# Substitutions in a nanobody against a MOSC domain protein

The surface this nanobody covers is mostly helical, with aromatic and aliphatic side chains lying beside a more polar stretch and a few loop residues. It belongs to a MOSC domain-containing protein from Rodentolepis nana, and the sequence may represent just one domain. All structures and outcomes here are predictions, with no affinity measurements behind them.

Target: MELSEEIPITIQYKFVTGNYIANILNLDVPLCQLPSRGTLSDGQYFAATTPGQVGFRLFETKGDYIASVINHHFSRNSVTHDPYMQICLAIFKGVPVGSLKSFPRLALIGAQPEEIIHAVDTKLPHLKFVNKGHLGSLICRRHEPYENFEDSYWTLARKLYVDP

Starting nanobody: QVQLVESGGGLVQAGGSLTLSCVASGRTSSLITMGWFRQAPGKEREFVAAILLRVGLTNYADSVKGRFTISRDDAKNTVYLQMNSLKPEETAVYYCAALEFWPRYFRAQFVDYWGQGTQVTVSS

Predicted starting complex, target first:
Amino acid sequence: MELSEEIPITIQYKFVTGNYIANILNLDVPLCQLPSRGTLSDGQYFAATTPGQVGFRLFETKGDYIASVINHHFSRNSVTHDPYMQICLAIFKGVPVGSLKSFPRLALIGAQPEEIIHAVDTKLPHLKFVNKGHLGSLICRRHEPYENFEDSYWTLARKLYVDP
Amino acid sequence: QVQLVESGGGLVQAGGSLTLSCVASGRTSSLITMGWFRQAPGKEREFVAAILLRVGLTNYADSVKGRFTISRDDAKNTVYLQMNSLKPEETAVYYCAALEFWPRYFRAQFVDYWGQGTQVTVSS
Repeated sequence: MELSEEIPITIQYKFVTGNYIANILNLDVPLCQLPSRGTLSDGQYFAATTPGQVGFRLFETKGDYIASVINHHFSRNSVTHDPYMQICLAIFKGVPVGSLKSFPRLALIGAQPEEIIHAVDTKLPHLKFVNKGHLGSLICRRHEPYENFEDSYWTLARKLYVDP
Repeated sequence: QVQLVESGGGLVQAGGSLTLSCVASGRTSSLITMGWFRQAPGKEREFVAAILLRVGLTNYADSVKGRFTISRDDAKNTVYLQMNSLKPEETAVYYCAALEFWPRYFRAQFVDYWGQGTQVTVSS
């Protein structure tokens, strides 16, 4: 199955404007100075969809937000530019769930490993879990390994972490 | 259930060198990462260097790249921090840190085990 960089239909959200977010947050600043993600006072989670914070997704649940963050990091475009993801996928053959809670977008909302597991399991059918003992549960793609990316990804990771 | 013991701290002149050691004991088989943080008076702990055990991948704070080298001896459960060309602003308590994962960003809040710290003083 070919993965899209678009949000899967299993993730529930609505589009809102930067002005809507600014108004809810009671901020009188240029849109580009709005926080690009966070939580509203009613508990809803939001994230910018465009540079300059003109448009936002407003997620129905914490799980929808968590799933959207994880889906982004596992996208081909994101992995191509992310040495950390490349190293996890190349060396561990997946991303440990414990490592995901250290990602800034998940740490910001205090995402716990159980919440991450639940979000992936219920909302990201193109991903799967594998268990590697001492590393615990890892997340990887269900059907399409990063084989066509491995040489270019390994080269980038080698330059940044192994052979600076 | 993991204990970390630092050694090698002391007084050194600016431009000098110092080697810190950290020995891990207890249930060390769960450890994935070891490294060093430091805390200057009145400041928060900041990341210095880390090494992914068994693989040897390293990460350094920008401020120490090229001057500090982290290394490991897996047989002795020990990591070393070679600090060269030391500057007075690097005066701090240096803490050994151990994690049961390889974090995306090295922040004190993600550290699973801390040592008690060793003082490094760099005189001008």

Numbering is sequential along each chain, not by an antibody scheme. The nanobody's CDR2 lies against target Ile87, Ile91, Phe92, Tyr161 and Val162, while CDR3 reaches Asp82, Tyr84 and the stretch from Ser99 to Pro104. Each trial is compared with the current lead, initially the starting nanobody.

## Trial 1: Leu57Pro

Leu57Pro in CDR2 is predicted to diminish binding sharply. The leucine rests against target Ile87, Tyr161 and Val162, whereas the proline variant cannot be placed reliably. Proline has less reach and restricts the backbone, and either could matter.

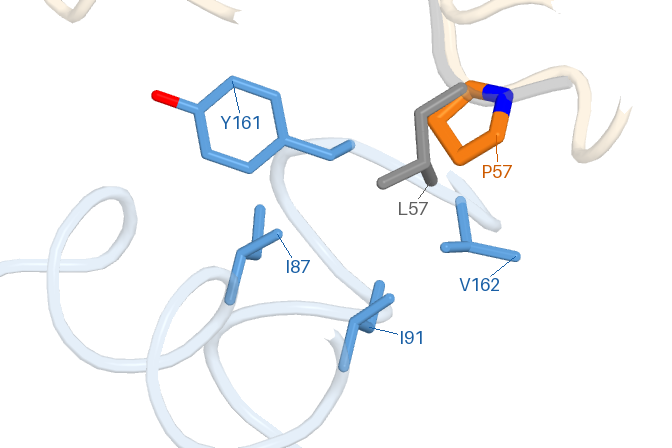
Leu57Pro, overlaid on the earlier pose, near target Ile87, Ile91, Tyr161 and Val162, with the old side chain gray, the new orange and the target blue. Only one of the repeated predictions is pictured each time, with dashes for its possible hydrogen bonds; a bond that most other predictions lack is treated as absent in the text.

## Trial 2: Leu52Phe

With Leu52Phe in CDR2, computed binding is essentially unchanged. Both side chains meet target Phe92, so there seems to be room for a ring. Binder Phe101 also gains target Lys101, and binder Trp102 gains Tyr161, without evident benefit. Leucine stays.

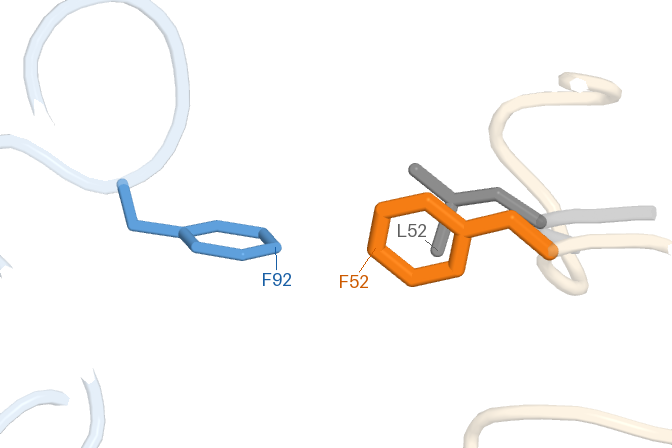
Leu52Phe beside target Phe92.

## Trial 3: Arg104Leu

Arg104Leu in CDR3 ranks far worse. The arginine forms a salt bridge with target Asp82, lies against Tyr84 and Phe103, and makes a backbone hydrogen bond to Ser102. Leucine offers hydrophobic surface but neither the length nor the charge, which may be why no dependable pose emerges.

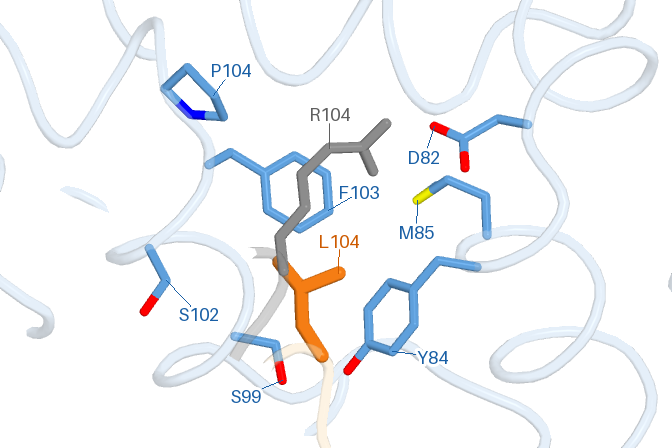
Arg104Leu among target Asp82, Tyr84, Ser102 and Phe103.

## Trial 4: Pro103Val/Arg104Gly

The modelled interface deteriorates severely with Pro103Val/Arg104Gly, leaving the binder's position uncertain. Binder Pro103 only grazes target Tyr84 and Ser102, though it may stiffen CDR3. Glycine removes the neighbouring arginine's salt bridge, a plausible cause, but the two effects cannot be separated.

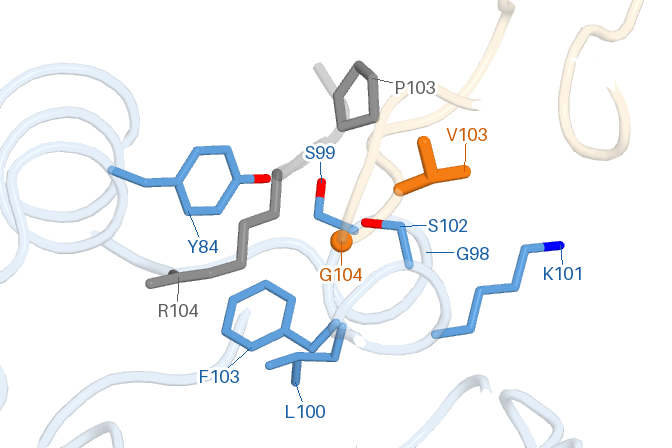
Pro103Val/Arg104Gly, overlaid on the earlier pose, near target Tyr84, Ser102 and Phe103.

## Trial 5: Leu57Phe/Phe110Leu

Computed binding goes down with Leu57Phe/Phe110Leu. Of the leucine's three target partners, Phe57 keeps only Ile87, and in CDR3 Leu110 loses the phenylalanine's contact with target Ser102. The binder shifts, bringing its Ile32 to target Phe92 and its Val55 to Tyr161, but breaking the backbone hydrogen bond from Arg104 to Ser102. Either substitution could be responsible.

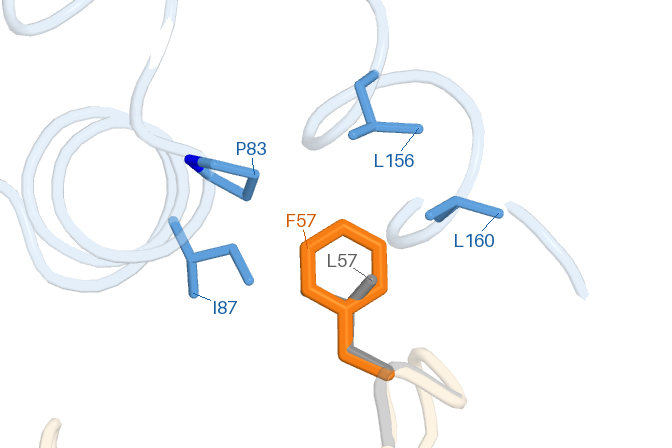
Leu57Phe near target Pro83, Ile87, Leu156 and Leu160, with the old binder overlaid on the new pose.

## Trial 6: Phe110Val

Phe110Val is predicted to bind more weakly. Valine makes no lasting target contact, the binder moves, and its Arg104 again loses the hydrogen bond to target Ser102. This suggests that the ring, by leaning on Ser102, helps hold CDR3 in register.

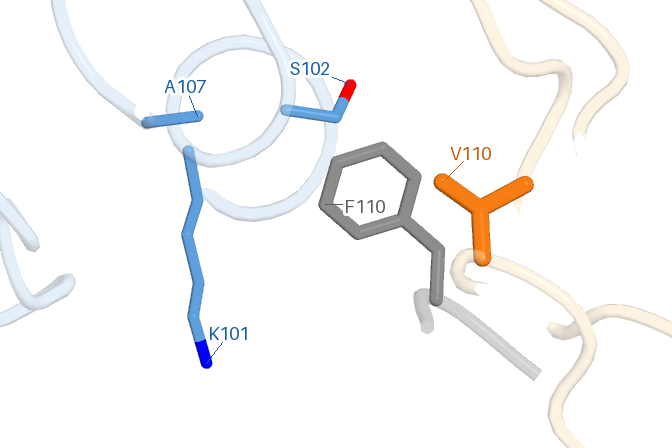
Phe110Val near target Lys101, Ser102 and Ala107.

## Trial 7: Leu57Gly

Leu57Gly ranks much worse, and the model settles on no convincing arrangement. Glycine leaves nothing to cover target Ile87, Tyr161 and Val162. Since flexible glycine and rigid proline fare alike, loss of the leucine's hydrophobic bulk is the simplest shared explanation.

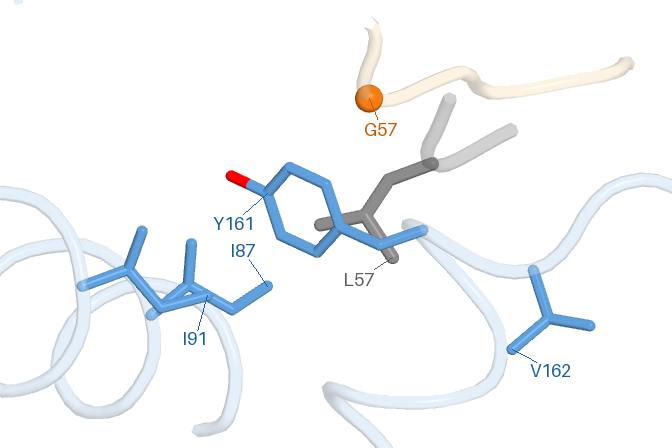
Leu57Gly near target Ile87, Ile91, Tyr161 and Val162.

## Trial 8: Phe110Ile

Computed binding drops steeply with Phe110Ile. The flat ring against target Ser102 is again removed, and this time no trustworthy pose remains. The contacts do not explain why isoleucine fares worse than valine.

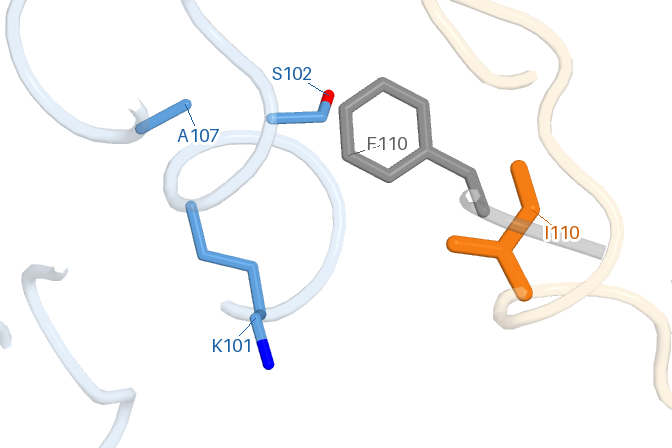
Phe110Ile near target Lys101, Ser102 and Ala107.

## Trial 9: Trp102Met/Arg104Met

Trp102Met/Arg104Met is predicted to bind far more weakly, with no well-defined pose. In CDR3, Trp102 lies against target Tyr84 and makes backbone hydrogen bonds to Tyr84 and Ser99. Flexible, neutral methionines supply neither its ring nor the arginine's charge for Asp82, though the share of each loss is unknown.

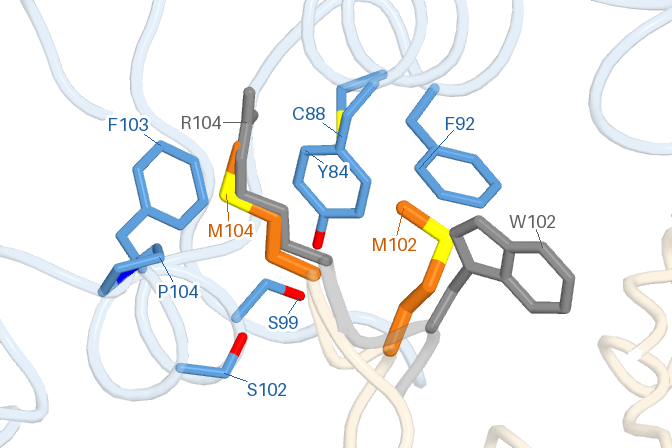
Trp102Met/Arg104Met among target Tyr84, Cys88, Phe92, Ser99 and Phe103.

## Trial 10: Trp102Asp

Trp102Asp causes the modelled interface to deteriorate badly, and the binder has no reliable placement. Aspartate could in principle keep the backbone hydrogen bonds. The likelier problem is putting a small, charged group where a large ring covers target Tyr84.

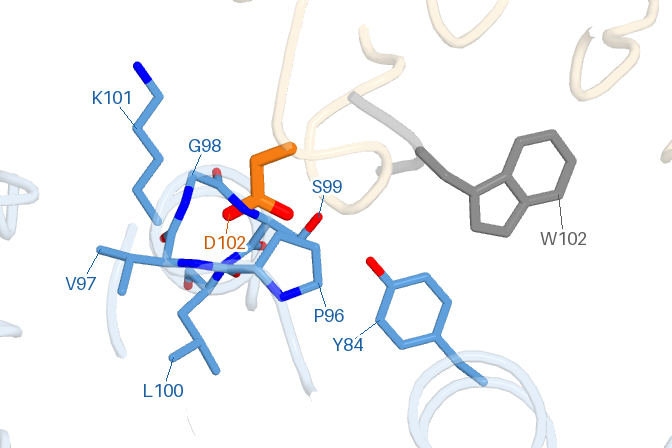
Trp102Asp, overlaid on the earlier pose, near target Tyr84, Val97 and Ser99.

## Trial 11: Tyr105Gln

Tyr105Gln in CDR3 is predicted to boost binding. Glutamine keeps the tyrosine's contact with target Pro104 and adds a hydrogen bond to the backbone of Ser102, while binder Phe110 now reaches target Ala107. A flexible amide apparently suits this accessible piece of backbone better than a ring does. This variant becomes the current lead.

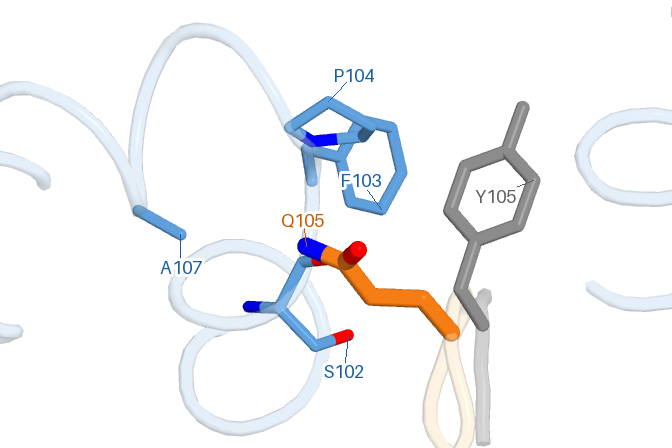
Tyr105Gln beside target Ser102, Phe103, Pro104 and Ala107.

## Trial 12: Ser29Ile/Phe101Trp

Ser29Ile/Phe101Trp ranks worse than the current lead. In CDR1, the serine brushes target His134, and isoleucine finds no consistent partner. In CDR3, Trp101 keeps the phenylalanine's contacts with target Gly98, Ser99 and Lys101 and adds Ser102, but binder Phe110 loses Ala107. The larger ring may crowd the site, although an exposed isoleucine could also be at fault.

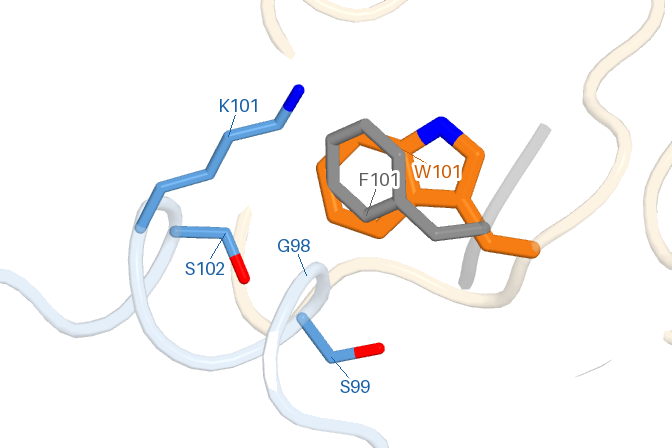
Phe101Trp against target Gly98, Ser99, Lys101 and Ser102.

## Trial 13: Arg104Phe/Phe110Asn

With Arg104Phe/Phe110Asn, computed binding falls heavily and the pose becomes indeterminate. The pair removes both the charge facing target Asp82 and the ring against Ser102 and Ala107. Each position has already proved sensitive alone, so both may contribute.

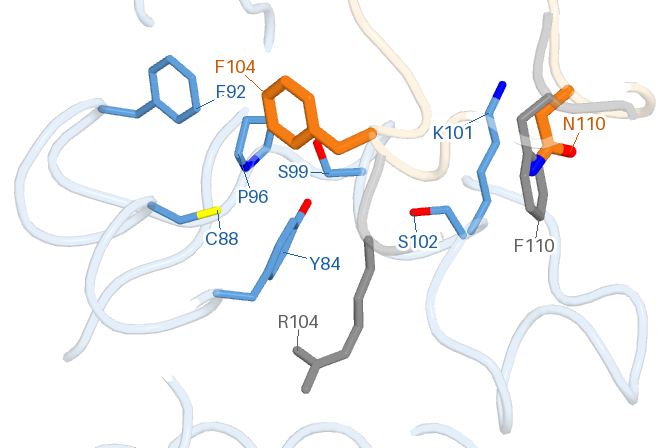
Arg104Phe/Phe110Asn, overlaid on the earlier pose, near target Tyr84, Phe92, Lys101 and Ser102.

## Trial 14: Trp102Phe/Gln109Glu

The modelled interface improves with Trp102Phe/Gln109Glu. In the current lead, Trp102 touches target Tyr84, Phe92 and Tyr161. Phenylalanine keeps the first two and both backbone hydrogen bonds, and trades Tyr161 for Ile87 and Cys88. In CDR3, Gln109 skims target Ala107, while glutamate has no persistent contact. Binder Leu57 also loses Tyr161, and Phe110 loses Ala107.

The smaller ring may sit more snugly against the helix, but an effect of the new charge cannot be excluded. Both substitutions join Gln105 in the current lead.

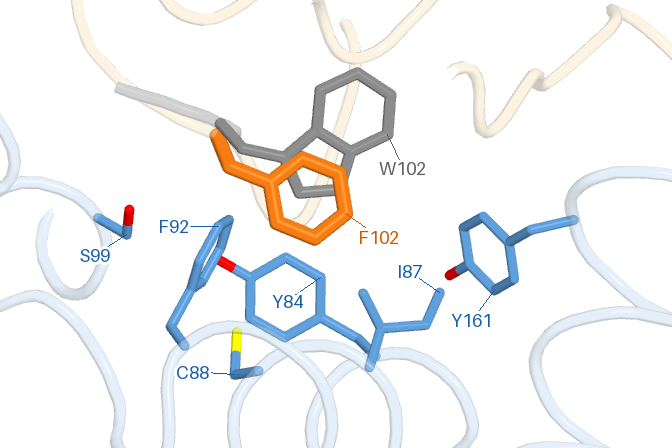
Trp102Phe among target Tyr84, Ile87, Cys88, Phe92, Ser99 and Tyr161.

## Trial 15: Arg104Pro

Arg104Pro is predicted to diminish binding greatly, and no credible pose results. Proline cannot pair with target Asp82 or match the arginine's reach across Tyr84, Ser102 and Phe103. It also lacks a backbone NH, but the similar result with leucine points to the side chain as the common loss.

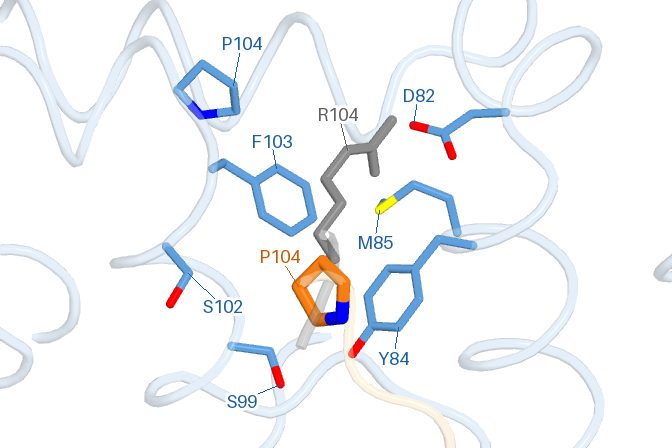
Arg104Pro among target Asp82, Tyr84, Ser102 and Phe103.

## Trial 16: Arg54Tyr

Arg54Tyr in CDR2 ranks about level with the current lead. The arginine has only marginal contact with target His134, whereas tyrosine lies against Ile91 and Phe92. A ring suits those neighbours chemically, and it is unclear why no gain follows. Arginine is retained.

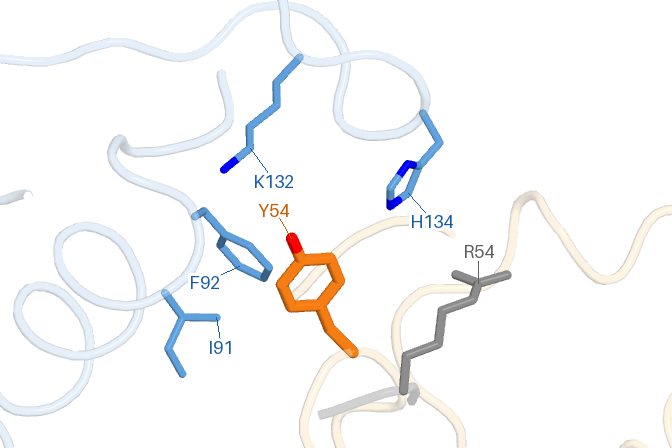
Arg54Tyr near target Ile91, Phe92, Lys132 and His134.

## Trial 17: Thr58Ile/Phe102Leu

Thr58Ile/Phe102Leu is predicted to bind more weakly. In CDR2, the threonine's hydrogen bond to the backbone of target Val162 gives way to an isoleucine contact with Tyr161. Leu102 keeps the backbone hydrogen bonds and still touches target Tyr84 and Phe92, but loses Ile87 and Cys88. Either the missing hydroxyl or the poorer filling could account for the decline.

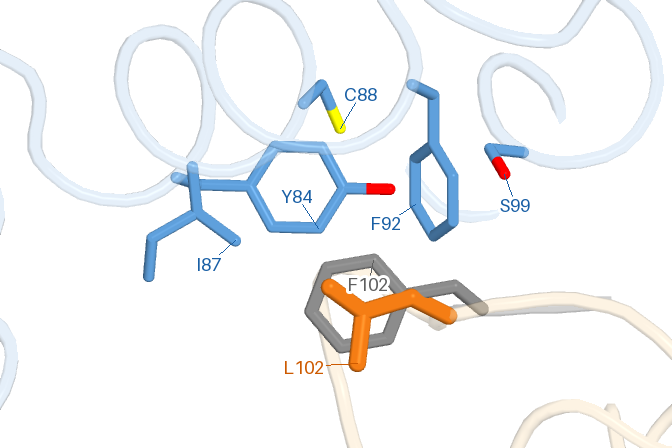
Phe102Leu among target Tyr84, Ile87, Cys88, Phe92 and Ser99.

## The resulting design

The best design overall comes from trial 14 and carries Trp102Phe/Tyr105Gln/Gln109Glu. It ranks far better than the starting nanobody, and its predicted interface is of moderate confidence.

Final nanobody: QVQLVESGGGLVQAGGSLTLSCVASGRTSSLITMGWFRQAPGKEREFVAAILLRVGLTNYADSVKGRFTISRDDAKNTVYLQMNSLKPEETAVYYCAALEFFPRQFRAEFVDYWGQGTQVTVSS

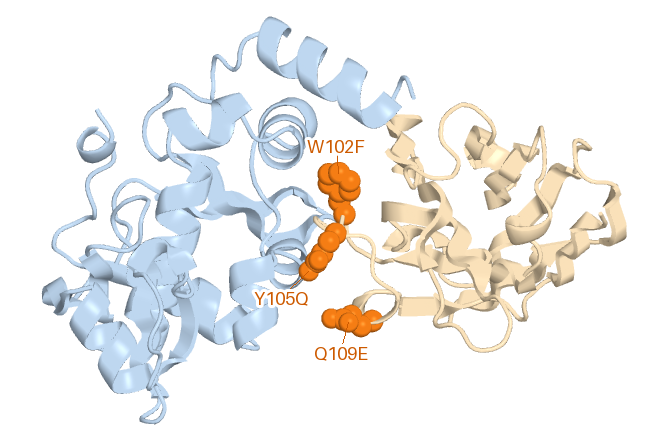
The whole final complex, with the target pale blue, the binder pale orange and side chains that differ from the start as orange spheres.

## What this target wants from a binder

The predictions favor a tightly specified CDR3. Binder position 104 needs arginine's length and charge to reach target Asp82 across Tyr84 and Phe103. Position 102 suits an aromatic ring, with phenylalanine in the best design touching Tyr84, Ile87, Cys88 and Phe92. Glutamine at 105 and phenylalanine at 110 both engage target Ser102, one through a hydrogen bond and the other through its ring.

In CDR2, the models favor leucine at 57, which finishes against target Ile87, Ile91 and Trp154. Binder Leu52, Val55 and Asn59 meet target Phe92, Ile91 and Tyr161 respectively. Binder Thr58 and Phe101 seem worth keeping, though each was changed only within a pair.

The predictions argue against neutral residues at binder position 104, aspartate at 102, aliphatic residues at 110, and glycine or proline at 57. Rings at 52 and 54 are tolerated, but the added contacts bring no computed gain.